Side-chain replacements in a minibinder against an archaeal DUF192 protein

The target is a DUF192 domain-containing protein from Archaea.

Target sequence: MLIAALALVGAIPLSERLGGDDGGSGAHEARVTFDLPSGDLRIYCDIADDDFERTKGLMGRSELGDDEGMLFVYGEPRPVTMWMKDTSIPLDIVFISEDMKVIRVYEAPPGTGKPDNELELYPSGQPCLYVVEMNMGLADEHGIGPGTHVEIRT

Starting binder sequence: RIITVPEIALYLIEKAIKKLENGEEISDEEFEKLRRATKKFVKKIEKNADDENDEEFKRQIKEFKELLEKFIKLLAQ

This is the structural model for those sequences.
Amino acid sequence: MLIAALALVGAIPLSERLGGDDGGSGAHEARVTFDLPSGDLRIYCDIADDDFERTKGLMGRSELGDDEGMLFVYGEPRPVTMWMKDTSIPLDIVFISEDMKVIRVYEAPPGTGKPDNELELYPSGQPCLYVVEMNMGLADEHGIGPGTHVEIRT
Amino acid sequence: RIITVPEIALYLIEKAIKKLENGEEISDEEFEKLRRATKKFVKKIEKNADDENDEEFKRQIKEFKELLEKFIKLLAQ
């Protein structure tokens, strides 16, 4: 324990650079379609495709229409963890693989009113290319779960 | 919303401190997660050493330094 703590304090030399973010982008309107035996569900999403937009997410919004959502976009598949910090809308968090299939879904209650270290973390569990956030309960209502095929048009 | 590199480091060190304050031990797995998150945060600091416009990032750096000092003191007890 103590030796490992000293390693945490240990000198980490300054080094320059590593870039690798998108820098810019406007939000793009996207249509996310979940292909379901009962009939397709379409969610019209704002796009979060840079670090700032993905960090902001749906913070500050008090409502979201049942056909509205947010699409988080990454340039390559990677493990992603979401949380509900400063987010008052109850959400379904839907992780989508590069193969355009749902990896998993979480129902995420609002995160407002809790200290950060008490918030639930929602990890993808495996690399994902997209995350969709939409009103909580829609995935259960429509049978969206692991293996559901997704189409995304931007 | 996504949890960022600084945010996960702050989250993990705060949880670790809380466990130590309650008399609990930090497992090797928990320590390794914290160590990796700390390394990623430090790497991000090094990349952005000259970025004076990110007030939230500066605040996160200051907060993490303070929590790290507290964490080390708790481990030394």

All structures and effects of sequence changes described here are computed predictions, not measurements.

The first variant carries K15R in the binder's first helix, where Lys15 rests against target Asn117 and hydrogen-bonds to its backbone. When it comes to K15R, predicted binding gets better, and the replacement is kept. Arg15 makes the same contacts while the binder shifts position, so the contacts alone do not explain the gain.

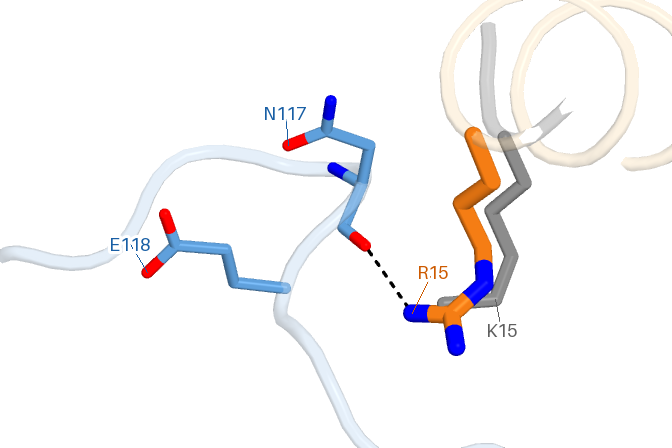
K15R near target Asn117 and Glu118, with the old side chain gray, the new one orange and target residues blue. In every panel, a dashed line is a polar contact in that particular model; some don't hold up in repeat predictions, and the text doesn't count them.

The next variant combines R1V, I2W and I3W in the binder's N-terminal loop. The original residues form backbone hydrogen bonds with target Trp83, Arg54 and Thr81, respectively. Swap in all three and the design is predicted to end up a far weaker binder. No reliable bound arrangement emerges. Two tryptophans may crowd the loop, but no single replacement can be blamed.

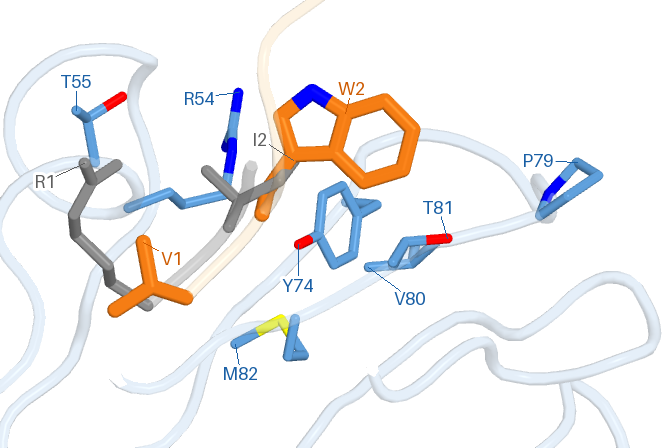
R1V and I2W, overlaid on the earlier pose, near target Arg54, Tyr74 and Val80.

E7D shortens binder Glu7, a first-helix residue lying against target Trp83. This variant's affinity is estimated to be lower than that of the best design so far. Asp7 still touches Trp83, and binder Arg1 even gains a salt bridge to target Asp86, so the contacts offer no clear reason for the loss.

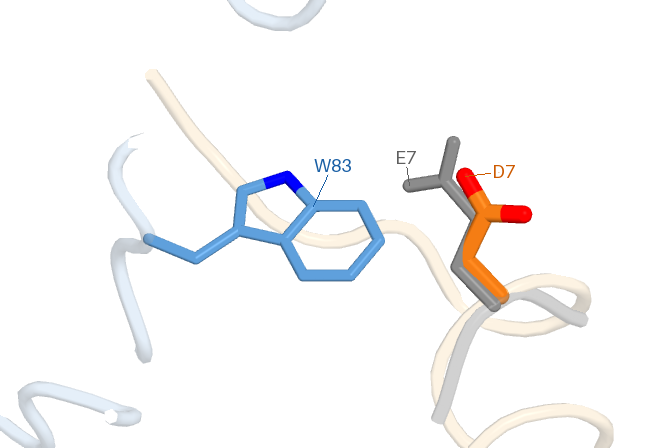
E7D beside target Trp83.

E7W puts a large aromatic ring in place of the same glutamate beside target Trp83. If tested, it is expected to come out far behind the best design so far. The binder cannot be placed with confidence, perhaps because of the added bulk or the lost charge.

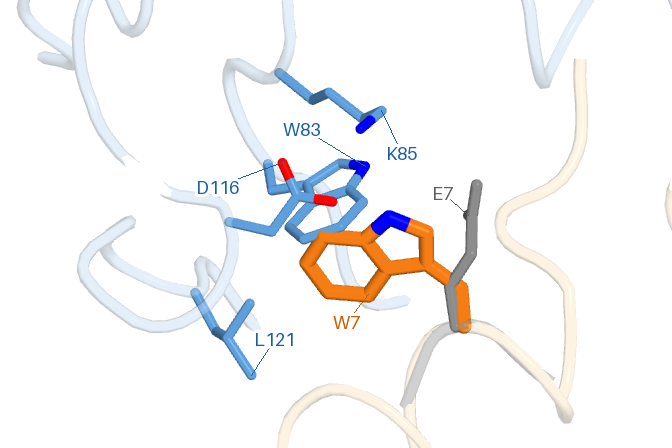
E7W, overlaid on the earlier pose, near target Trp83 and Lys85.

R1W replaces binder Arg1, which touches target Thr55, Lys56, Met59, Trp83 and Lys85 and donates a hydrogen bond to the Thr55 backbone. In silico, R1W should sharply lower affinity. The resulting complex is uncertain; a rigid indole may fit poorly where a flexible, polar chain lay.

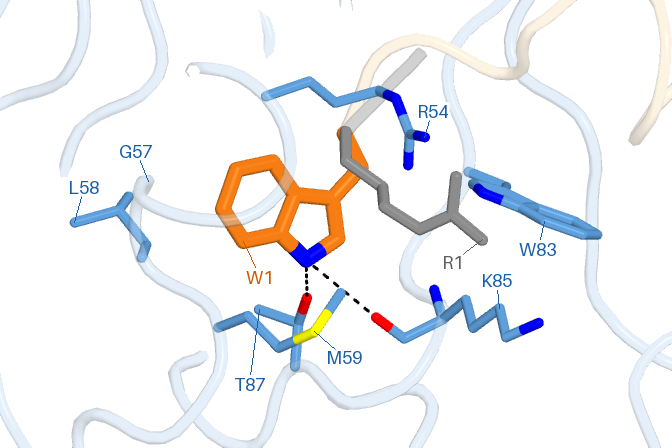
R1W among target Met59, Trp83 and Lys85.

I3L moves a side-chain branch in binder Ile3, which sits against target Thr81 and Trp83. When it comes to I3L, modelled binding gets much worse, and no dependable pose remains. Leucine matches isoleucine in size and is similarly hydrophobic, so shape probably matters here.

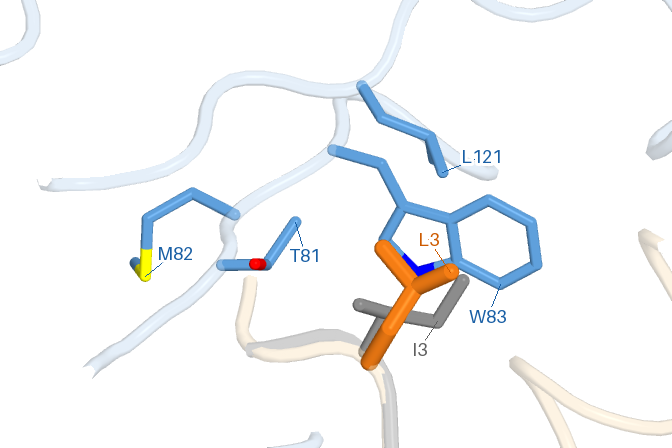
I3L, overlaid on the earlier pose, beside target Thr81 and Trp83.

E7N gives the binder a short, neutral amide where Glu7 meets target Trp83. Swap it in and the predicted result is a much weaker binder, with no well-defined placement. Asparagine is about the size of aspartate yet costs more, suggesting that negative charge helps here, although Glu7 shows no salt bridge to the target.

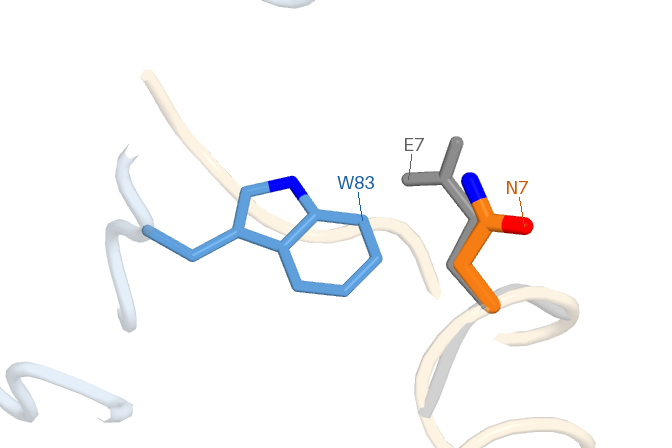
E7N, overlaid on the earlier pose, beside target Trp83.

I2E introduces an acid at binder Ile2, which touches target Arg54, Thr55, Tyr74 and Val80. The variant's affinity is estimated to be higher than that of the best design so far, and I2E is carried forward with K15R. In a shifted pose, Glu2 keeps the backbone bond to Arg54, forms salt bridges with target Arg54 and Arg78, hydrogen-bonds to Tyr74 and touches target Met82. A site that holds a hydrophobic residue can thus have unused polar partners, and reaching them probably explains the gain.

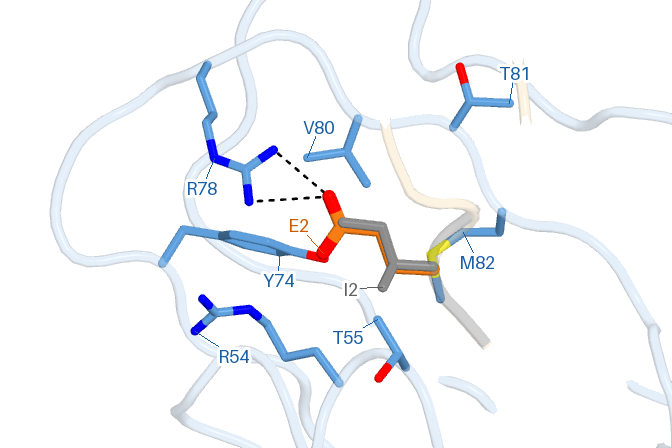
I2E among target Arg54, Tyr74 and Arg78.

E2S puts a small hydroxyl in place of the new glutamate that bridges those target arginines. If tested, it is expected to fall behind the best design so far. Binder Ser2 retains the backbone bond but loses both salt bridges and its contacts with target Tyr74 and Val80. This supports the idea that glutamate contributes through its charge and reach.

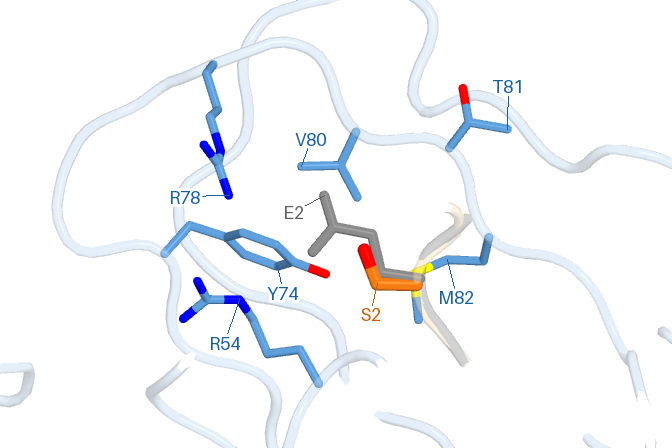
E2S near target Arg54, Tyr74 and Arg78.

I3H places a polar ring where binder Ile3 meets target Thr81 and Trp83. In silico, this should greatly reduce affinity. The prediction settles on no clear complex, and a flat imidazole is plausibly a poor substitute for isoleucine's compact, branched shape.

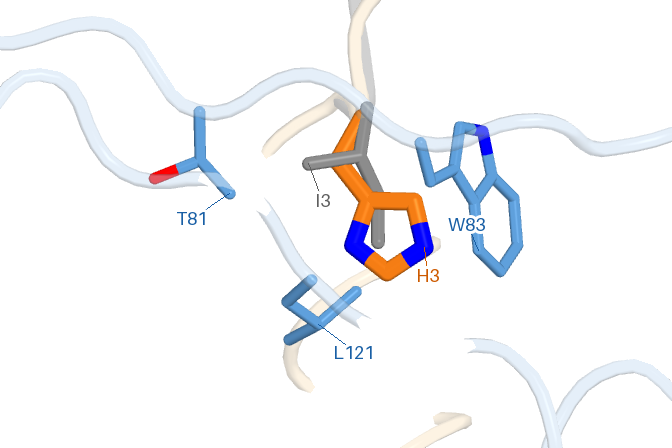
I3H, overlaid on the earlier pose, near target Thr81, Trp83 and Leu121.

R1I substitutes a hydrocarbon for the binder arginine that hydrogen-bonds to target Thr55. With R1I, computed binding gets much worse. The binder shifts, and Ile1 keeps backbone bonds to target Trp83 and Glu133 along with much of the packing. Its side chain cannot bond to Thr55, which may be the important loss.

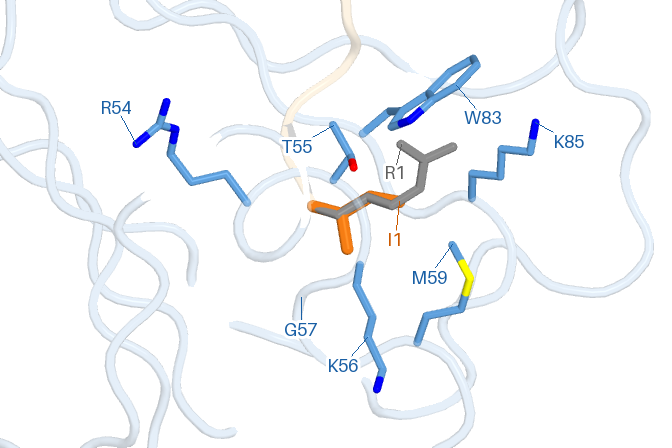
R1I near target Thr55, Lys56 and Trp83.

R1S trades the same arginine, with its broad contact from target Thr55 to Lys85, for a small polar residue. Swap in R1S and the design is predicted to bind about as well as the best design so far, which retains Arg1. In a shifted pose, Ser1 gives up most of the packing but preserves the hydrogen bonds to target Thr55, Trp83 and Glu133. Set beside R1I, this suggests that the Thr55 bond matters more than the surface covered.

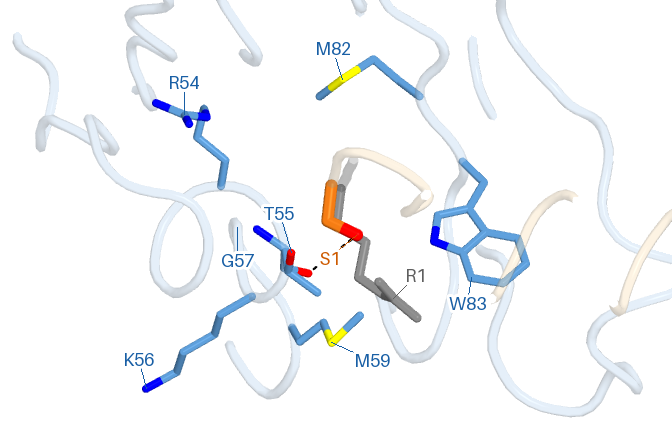
R1S near target Thr55 and Trp83, with the old binder overlaid on the new pose.

R1D reverses the charge of binder Arg1, which bonds to target Thr55 and lies near the positive target Lys85. Its affinity is estimated to be lower than that of the best design so far. Asp1 finds hydrogen bonds to target Trp83 and Thr87 but loses the one to Thr55. A carboxylate cannot donate to a backbone carbonyl, and removing the like-charge pairing apparently does not compensate.

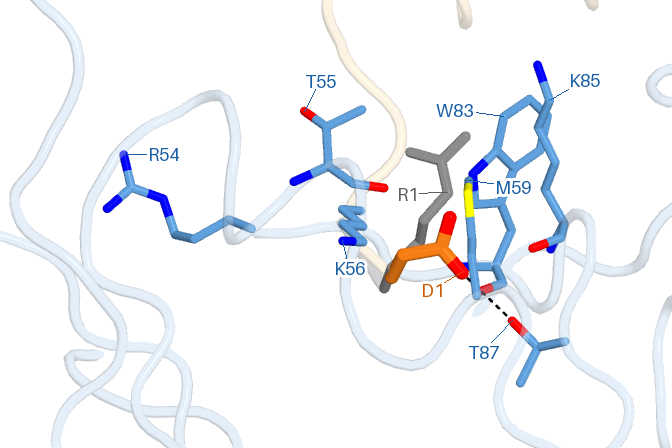
R1D near target Thr55, Trp83 and Thr87, with the old binder overlaid on the new pose.

E2Y puts an aromatic ring where binder Glu2 pairs with target Arg54 and Arg78. If tested, it is expected to trail the best design so far by a wide margin. No trustworthy pose is found. Tyrosine cannot form the salt bridges and may also be too bulky.

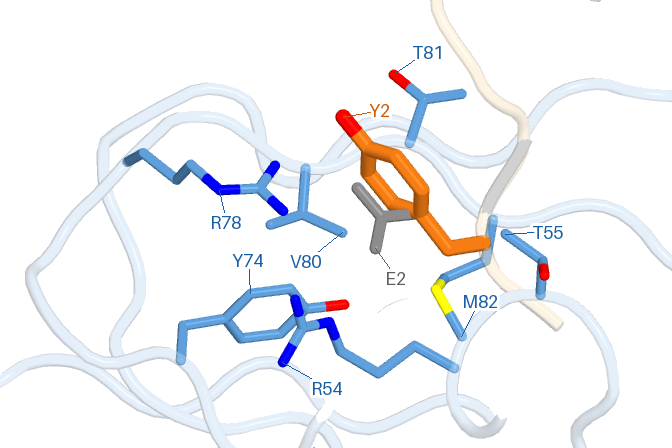
E2Y, overlaid on the earlier pose, among target Arg54, Tyr74 and Arg78.

Y11Q alters the binder's first helix, where Tyr11 lies against target Asp116, Asn117 and Leu121 and hydrogen-bonds to the backbone of target Leu119. In silico, Y11Q should lower affinity substantially. Gln11 bonds to the backbones of both Asp116 and Leu119 but packs only against Leu121; the pose moves, and binder Glu14 loses touch with Asn117. An extra hydrogen bond seems unable to replace the ring's broad surface.

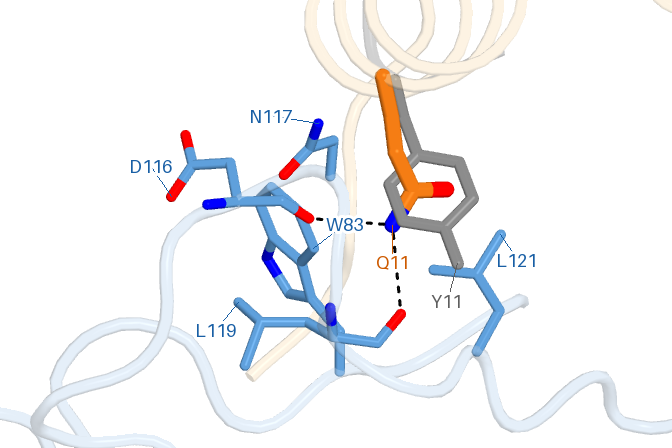
Y11Q near target Asp116, Asn117, Leu119 and Leu121.

I3M sets an unbranched chain where binder Ile3 contacts target Thr81 and Trp83. When it comes to I3M, predicted binding gets far worse. Met3 keeps those contacts and adds target Leu121, while binder Arg15 loses its packing against target Asn117. These modest changes hardly explain so large a drop. Taken with leucine and histidine, the result suggests that isoleucine's branch next to the backbone helps hold the loop in shape.

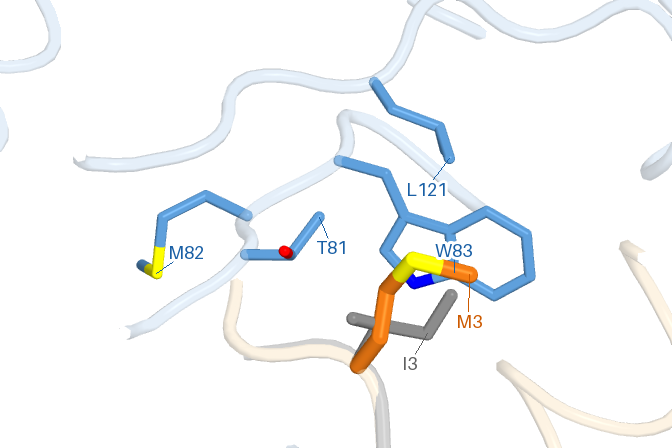
I3M near target Thr81, Trp83 and Leu121, with the old binder overlaid on the new pose.

R1E puts a longer acid than aspartate in place of binder Arg1, the hydrogen-bond donor to target Thr55. Swap it in and the modelled binder ends up much weaker. The pose shifts, and Glu1 bonds to target Leu58 and Thr87 instead. It also sits near the negative target Glu133, so repulsion may compound the loss of the Thr55 bond.

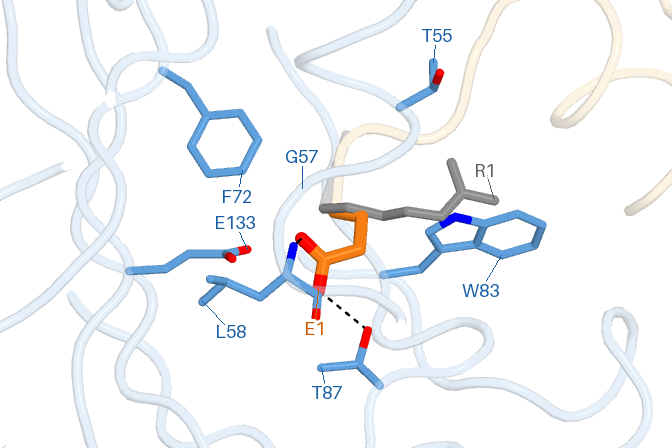
R1E near target Leu58, Thr87 and Glu133, with the old binder overlaid on the new pose.

Another variant combines T4S, I8M and E14Q. Binder Thr4, in the loop, touches target Thr55; in the first helix, Ile8 has no consistent target contact and Glu14 touches target Asn117. This variant's affinity is estimated to be higher than that of the best design so far, and all three replacements are kept. Ser4 only grazes Thr55, Met8 reaches target Thr81 and Leu121, and Gln14 stays against Asn117. Binder Arg1 also gains a hydrogen bond to the target Lys85 backbone, and binder Tyr11 now meets target Trp83. The methionine's packing is a plausible contributor, but the three effects cannot be separated.

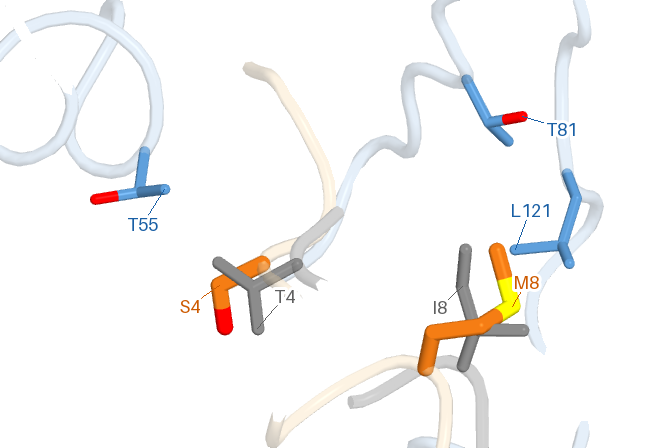
I8M and T4S near target Thr55, Thr81 and Leu121.

This variant is the best design overall. It carries I2E, T4S, I8M, E14Q and K15R, has a confidently modelled interface, and is predicted to bind far better than the starting design.

Final binder sequence: REISVPEMALYLIQRAIKKLENGEEISDEEFEKLRRATKKFVKKIEKNADDENDEEFKRQIKEFKELLEKFIKLLAQ

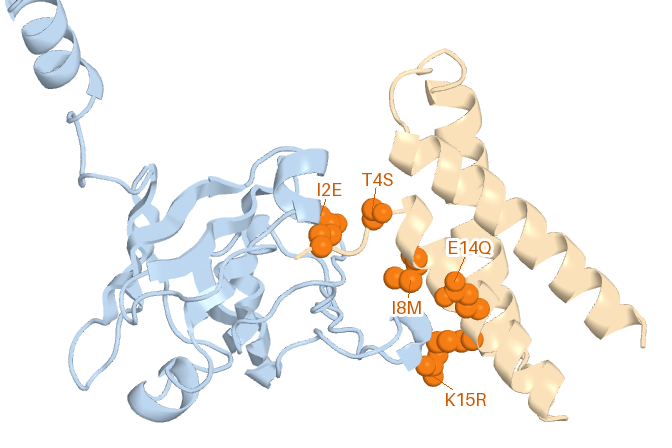
The final complex, with the target pale blue, the binder pale orange and side chains that differ from the start as orange spheres.

Against this target, the predictions favor an N-terminal loop whose backbone pairs with target Arg54, Thr81 and Trp83. Binder position 1 does best with a side chain that can hydrogen-bond to the target Thr55 backbone, either arginine or serine, and worse with hydrophobic or acidic ones. Position 2 favors glutamate, which reaches target Arg54, Arg78 and Tyr74, over isoleucine, serine or tyrosine. Position 3 favors isoleucine, and even leucine or methionine is costly.

Along the binder's first helix, the predictions favor glutamate at position 7 beside target Trp83, tyrosine at 11 against target Asp116, Asn117 and Leu121, and arginine at 15 beside Asn117. Binder Lys18, never varied, supplies a salt bridge to target Glu118, while Met8 is supported only in combination with Ser4 and Gln14. The changes to avoid in this helix are shortening or neutralizing Glu7 and trading the Tyr11 ring for a flexible amide.